Biochemist: This site on an N-acetyltransferase domain-containing protein from Streptosporangiales mixes acidic side chains, exposed backbone and hydrophobic patches. How can a binder cover it while satisfying the polar groups it takes out of water?

The target is: MIITAHGTAYEITYAVAPYPGEATDYHRFQARTDTGQIASELYVAMDTLVIANVETASPYRGEGIATRLYQAALTRLGTVLHARPAHRTPEGDAWAASVGGDSEDADAAEDELEEVYA

The starting 80-residue minibinder is: MIYTKDVRKEIDEIADRVFDEILSEPDPSLLKLRANVSIELKKFLKEKGVEDAKKFDVPKYFYYVMEKWKKKGKLKISNV

This is the structural model for those sequences.
Amino acid sequence: MIITAHGTAYEITYAVAPYPGEATDYHRFQARTDTGQIASELYVAMDTLVIANVETASPYRGEGIATRLYQAALTRLGTVLHARPAHRTPEGDAWAASVGGDSEDADAAEDELEEVYA
Amino acid sequence: MIYTKDVRKEIDEIADRVFDEILSEPDPSLLKLRANVSIELKKFLKEKGVEDAKKFDVPKYFYYVMEKWKKKGKLKISNV
């Protein structure tokens, strides 16, 4: 059990689960409060170890919970990469800068719309 | 597998509609946004009888649309 400086008590759980609306499995880390609410979720891609999403519910933002999920992911997986900047929200950029760590190479595979339609 | 210009236009219109609806909510969710885009596009492709619909790279397409909305300054989500 983890307690934030704001008094929120939660536990971190791990599962292999699909991203909602998709069939592909991800490493899913969830912060679940003592009332059973999901305060925050982190999805990490199985093959690339790139963060696909991190999201904290509005009542729980600003309490460091997303950062604790990132730390749990590093502990479990060893390597966790931030998405390339083009794939991040402005708040995702700020969070990535705050927690540190490497990002997916921006030049690895240029995303071309033609490839999606091929 | 070939997507016509009309089908591509419809795909873009669906995604933009979902973005517009979700981003208009008081506290938009990125997770909900991506899930809804994926669901609606898969439904559309199935309705069109696209044989290789599962080959459509929904996550890659989602990032393309997200970047488009981000460049317009319209991707306002508090998600961390």
């Amino acid at each position: 059990m983890i307690i934030t400086a704001h008094g929120t008590a939660y536990e971190i759980t791990y599962a292999v689960a699909p991203y909602p609306g998709e069939a592909t499995d991800y490493h899913r880390f969830q912060a679940r409060t003592d009332t059973g609410q999901i305060a925050s979720e982190l999805y990490v891609a199985m093959d690339t170890l790139v963060i696909a999403n991190v999201e904290t519910a509005s009542p729980y933002r600003g309490e460091g919970i997303a950062t604790r999920l990132y730390q749990a992911a590093l502990t479990r997986l060893g390597t966790v990469l931030h998405a390339r900047p083009a794939h991040r929200t402005p708040e995702g950029d700020a969070w990535a800068a705050s927690v540190g760590g490497d990002s997916e190479d921006a030049d690895a595979a240029e995303d071309e719309l033609e490839e999606v339609y091929a | 597998m070939i997507y016509t210009k009309d089908v591509r236009k419809e795909i873009d219109e669906i995604a933009d509609r979902v973005f517009d609806e979700i981003l208009s909510e008081p506290d938009p969710s990125l997770l909900k946004l991506r899930a809804n885009v994926s669901i609606e596009l898969k439904k559309f492709l199935k309705e069109k009888g696209v044989e290789d619909a599962k080959k459509f790279d929904v996550p890659k397409y989602f990032y393309y649309v997200m970047e488009k909305w981000k460049k317009k300054g319209k991707l306002k989500i508090s998600n961390v």

Structural biologist: Every structure and binding effect we discuss is computed, not measured. Each variant is compared with the parent sequence, the best binder so far.

Biochemist: Does S29Q send binding up, down or nowhere?

Structural biologist: Down, by prediction. This loop serine hydrogen-bonds to target E55. The longer glutamine only grazes it, suggesting that reach matters here.

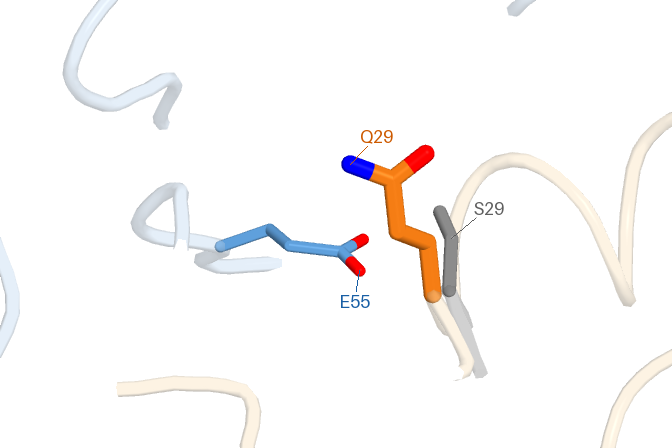
S29Q beside target E55, with the old side chain gray, the new one orange and target residues blue. In every panel, a dashed line is a polar contact in that particular model; the text follows the consensus of the predictions, so the two can differ.

Biochemist: Where does the L31F, Y63W, S78A variant land against the parent sequence?

Structural biologist: Below it, in the model. Both enlarged helical residues keep their partners, while loop residue 78 loses its hydroxyl and its hydrogen bond to target E91. No single edit can be blamed.

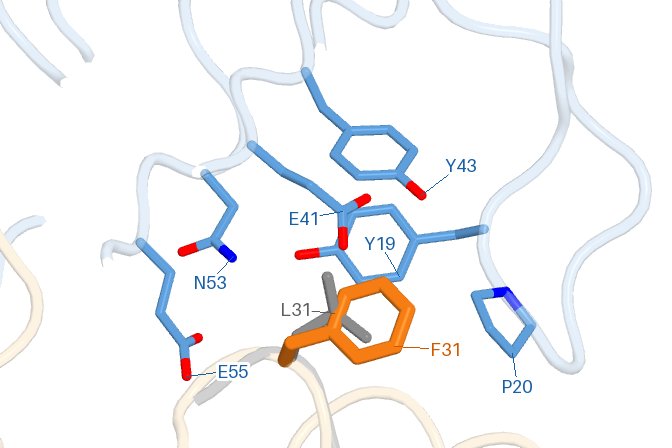
L31F among target Y19, P20, Y43 and E55.

Biochemist: Are S29K, L30N and D57V bad news for binding?

Structural biologist: Yes, the prediction is far worse, with no reliable placement. Binder S29 and the backbone of L30, entering helix 2, normally hydrogen-bond to target E55. Disturbing that anchor may matter more than changing the peripheral D57.

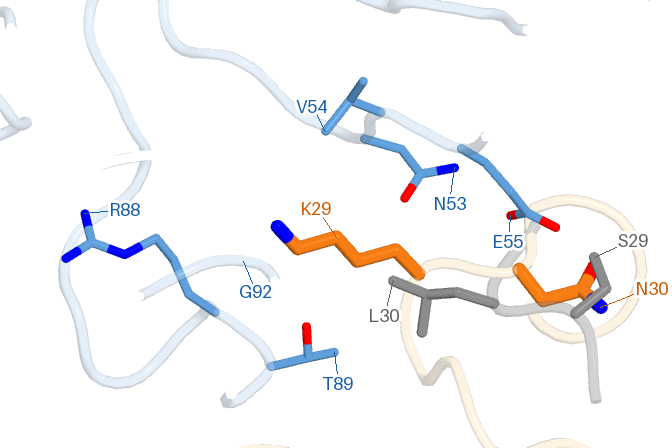
L30N and S29K laid onto the parent's pose, near target N53, E55 and T89.

Biochemist: What do D27E, F56L and N79D do to affinity?

Structural biologist: They reduce predicted affinity. These loop edits respectively lose a salt bridge to target R61, packing against Y117, and hydrogen bonds to V54 and E91. Binder D79 also brings negative charge near target E91, probably causing repulsion.

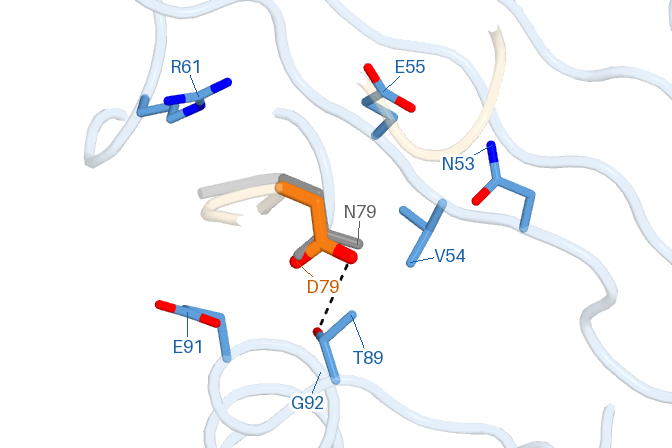
N79D near target V54, T89 and E91.

Biochemist: Do L31V, R34Y and L75H damage the interface?

Structural biologist: Yes, modelled binding suffers badly, and the pose is uncertain. In helix 2, L31 ordinarily rests against target Y19, P20 and Y43, while R34 pairs with target E22. Valine may be too short, and tyrosine lacks the charge.

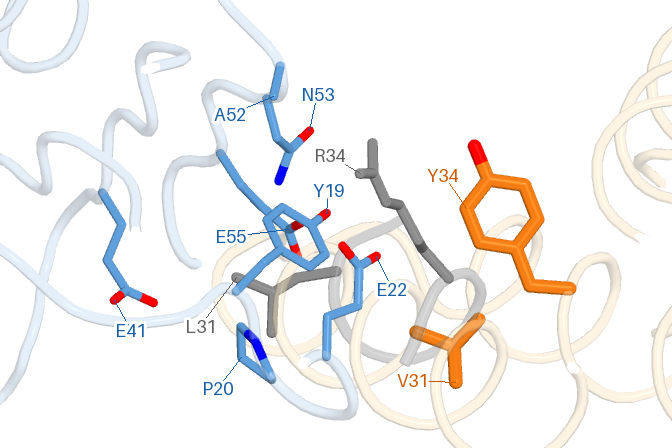
L31V and R34Y laid onto the parent's pose, near target Y19, P20 and E22.

Biochemist: Is binding better with F56Y, Y61H and I77V?

Structural biologist: No, it is predicted to be about the same. Binder positions 56 and 61 become more polar and let go of the target patch of L113, V116 and Y117. Those particular contacts seem dispensable.

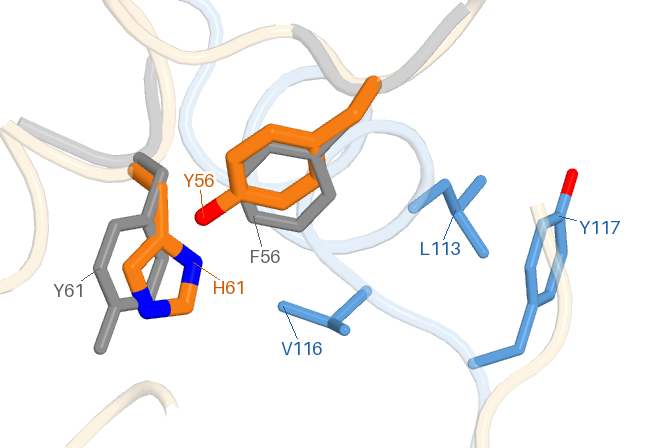
Y61H and F56Y beside target L113, V116 and Y117.

Biochemist: Up, down or flat for N79Q?

Structural biologist: Predicted binding goes up, and the edit is kept. This tail residue retains hydrogen bonds to target V54, T56, T89 and E91, adds one to N53, and packs against T89. Glutamine's extra methylene probably supplies the reach without adding charge.

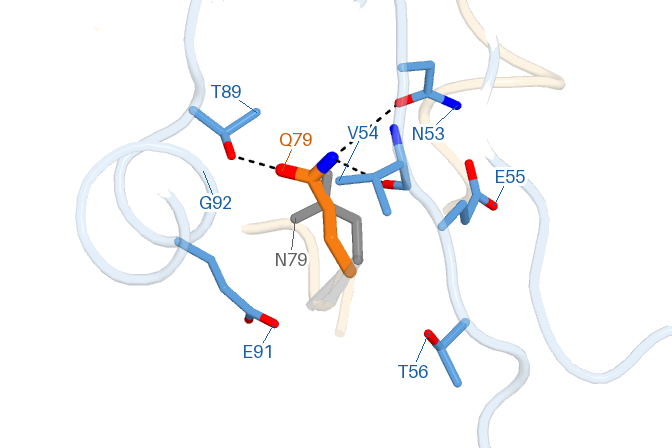
N79Q among target N53, V54, T56, T89 and E91.

Biochemist: Where does M1S, D12I, K54E, M66L land?

Structural biologist: Above the parent sequence in the predictions, so all four carry forward. In helix 1, I12 replaces a hydrogen bond to target Y117 with packing, which may suit that aromatic ring. In helix 3, L66 keeps target H87 but loses R88. Binder S1 and E54 make no stable contact, and individual contributions remain unresolved.

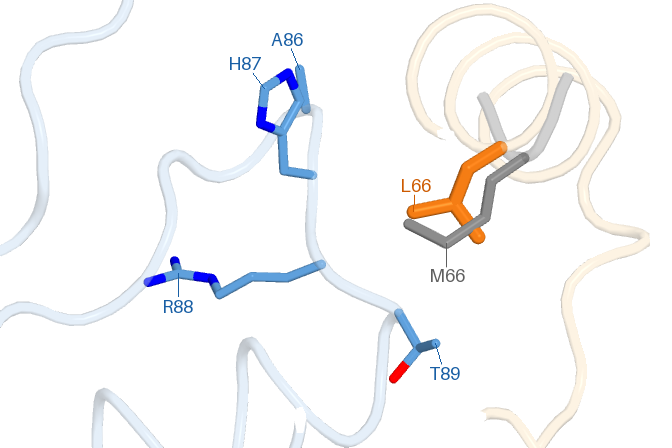
M66L beside target H87 and R88.

Biochemist: Are K42Q, L66F, E67R and L75Q bad news?

Structural biologist: Neither good nor bad, as computed, and they aren't kept. In helix 3, F66 spreads onto target R88 and T89, and R67 turns a like-charge approach to target E110 into a salt bridge. Loop residue 75, however, stops covering target T89 and P90, perhaps cancelling the gains.

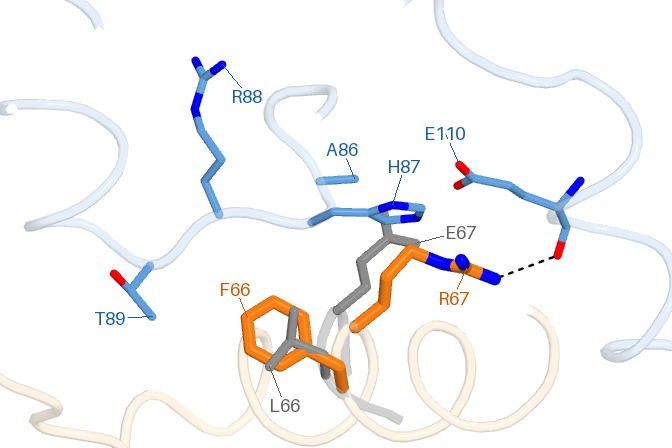
L66F and E67R near target H87, R88, T89 and E110.

Biochemist: What happens to affinity with D27E, L31Q, K70F and V80A?

Structural biologist: It is predicted to fall sharply, leaving no trustworthy pose. In the parent sequence, K70 pairs with target D93, and V80 nestles against target V54, A66 and W95. Removing that charge, shrinking the valine and making binder L31 polar could each contribute.

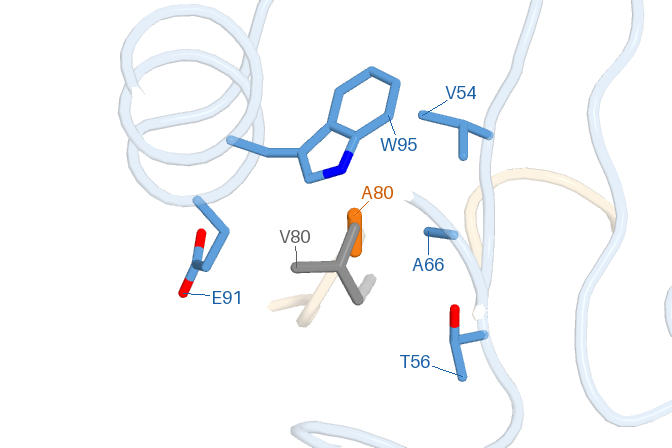
V80A among target V54, A66, E91 and W95.

Biochemist: Do K5E, Y64L and Q79N harm the interface?

Structural biologist: Yes, binding is expected to suffer. Binder L64 still touches target L113, and position 5 has little contact to lose. Returning to N79 gives up the bond to target N53, the likeliest cause given the earlier result for N79Q alone.

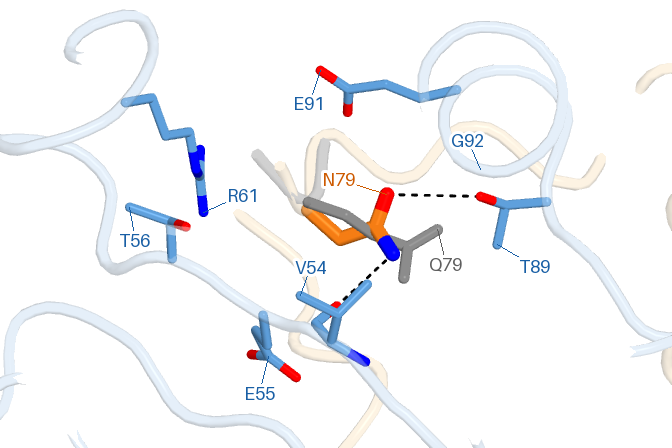
Q79N near target V54, T56, T89 and E91.

Biochemist: Does the binder hold better with R8L, G49K and V58P?

Structural biologist: Yes, modelled binding improves, and this becomes the parent sequence. In helix 1, L8 keeps target V116 but releases Y117. Binder K49 and P58 have no lasting target contacts. Leucine may suit the hydrophobic patch, and proline may steady the start of helix 3, but the contacts don't settle it.

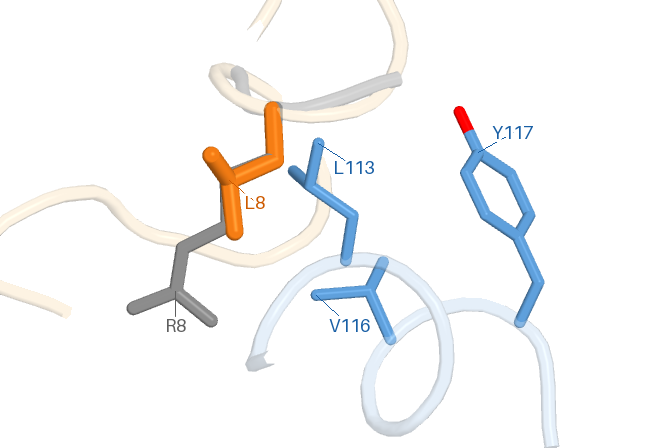
R8L beside target L113, V116 and Y117.

Biochemist: Up, down or flat with K5W, I39S and P59Y?

Structural biologist: Down, the model says. Binder position 5 shifts from target V116 to Y117, and Y59 in helix 3 gains a hydrogen bond to target E22. But the smaller S39 leaves target G21, and its helix 2 neighbours lose interactions with target E22, Y43 and E55, suggesting a poorer fit.

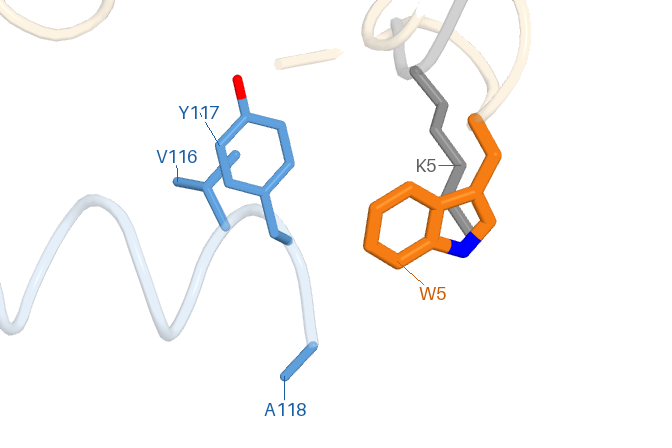
K5W beside target V116, Y117 and A118.

Biochemist: Where does the S1G, I39Q, K60R variant land?

Structural biologist: On par by prediction, so the parent sequence stays. Binder Q39 still touches target G21, and R60 in helix 3 preserves the salt bridge to target E112, although positions 1 and 60 lose packing there. Retaining reach and charge may be enough.

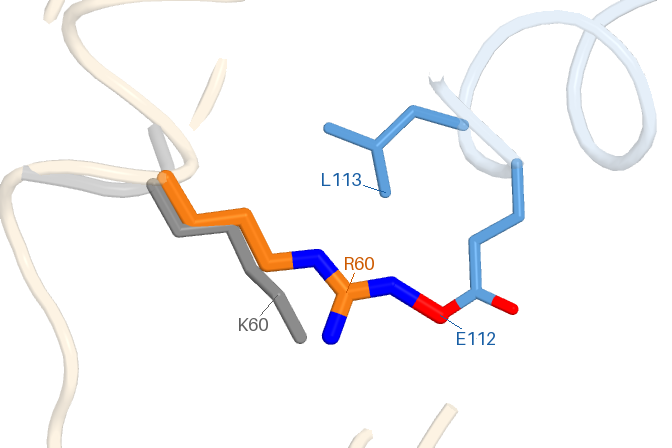
K60R beside target E112 and L113.

Biochemist: Are L31M, P59K and Q79N bad news?

Structural biologist: Yes, computed binding is far worse. Binder M31 keeps leucine's partners, but K59 comes away from target E22, and N79 loses hydrogen bonds to target N53, V54 and T89. A loosened tail probably explains part of the drop.

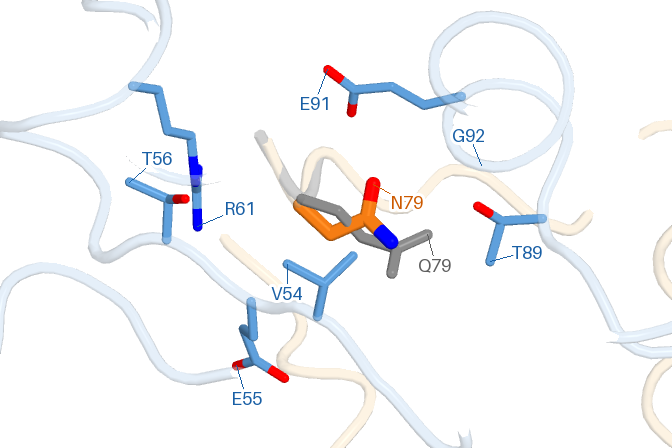
Q79N beside target V54, T56 and T89.

Biochemist: What do R34Y, E67L and V80T do to affinity?

Structural biologist: They greatly reduce it in the prediction, with no dependable pose. Tyrosine cannot reproduce the salt bridge to target E22, and threonine would bring a hydroxyl toward target A66 and W95. Either could hurt, as could changing binder E67 beside target A86.

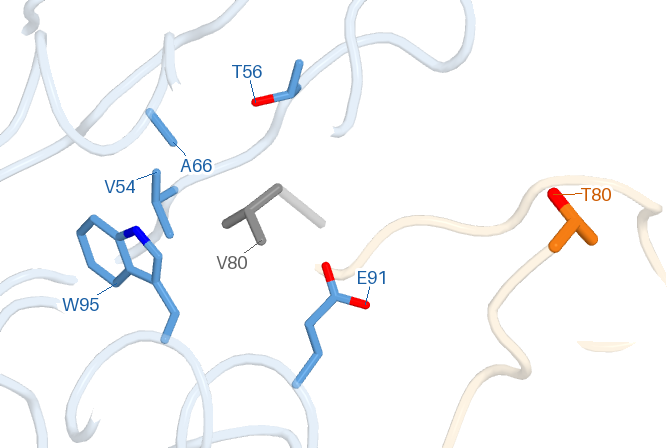
V80T laid onto the parent's pose, near target A66, E91 and W95.

Biochemist: Do K9R, S29A, L30F and R34Q damage the interface?

Structural biologist: Yes, predicted binding suffers severely, and the binder cannot be placed reliably. Alanine lacks serine's hydroxyl for target E55, glutamine lacks arginine's charge for target E22, and phenylalanine might crowd target N53 and T89. Their effects can't be separated.

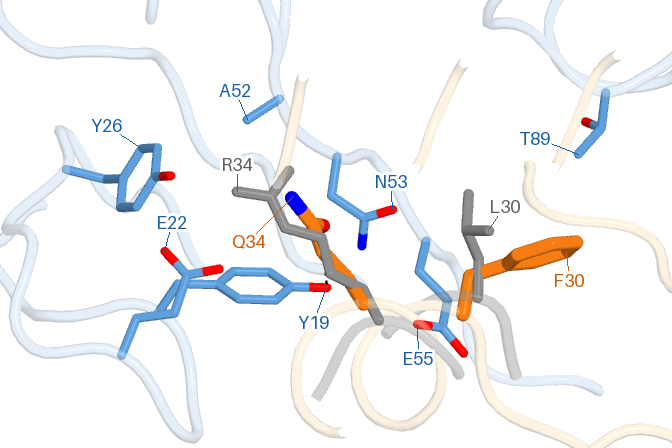
L30F and R34Q near target Y19, E22, Y26, N53 and T89.

Biochemist: Which design is best overall?

Structural biologist: The one carrying N79Q, then M1S, D12I, K54E and M66L, then R8L, G49K and V58P. Its predicted binding is far better than the starting design's, and its interface is modelled with confidence.

Its sequence is: SIYTKDVLKEIIEIADRVFDEILSEPDPSLLKLRANVSIELKKFLKEKKVEDAEKFDPPKYFYYVLEKWKKKGKLKISQV

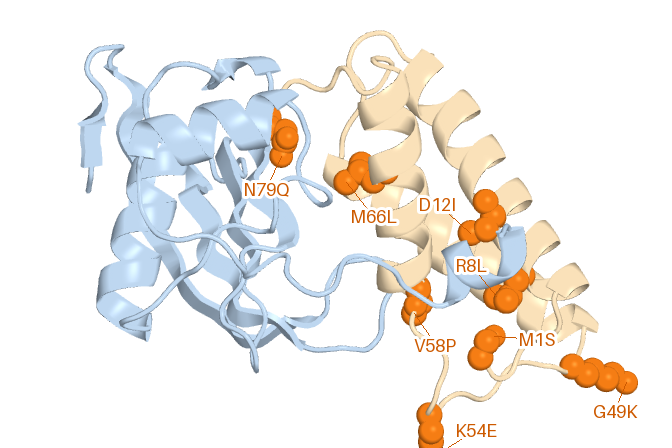
The final complex, with the target pale blue, the binder pale orange and side chains that differ from the start as orange spheres.

Biochemist: So what does this target want from a binder?

Structural biologist: The predictions most clearly favor glutamine at binder position 79, a neutral amide long enough to link target N53, V54 and T89, and serine over glutamine at 29, facing target E55. Both preferences come from single edits.

The rest is inferred from combined edits. The favored binder has hydrophobic V80 against target A66 and W95, leucines at 30 and 31 with their backbone bonded to target E55, and nonpolar L8 and I12 on the target's L113, V116 and Y117 patch. Positive side chains at binder positions 34, 60 and 70 meet target E22, E112 and D93, respectively.

The predictions argue against shortening residue 79 or making it acidic, shrinking 31 or 80 or making them polar, and replacing the binder's S29, L30 or R34.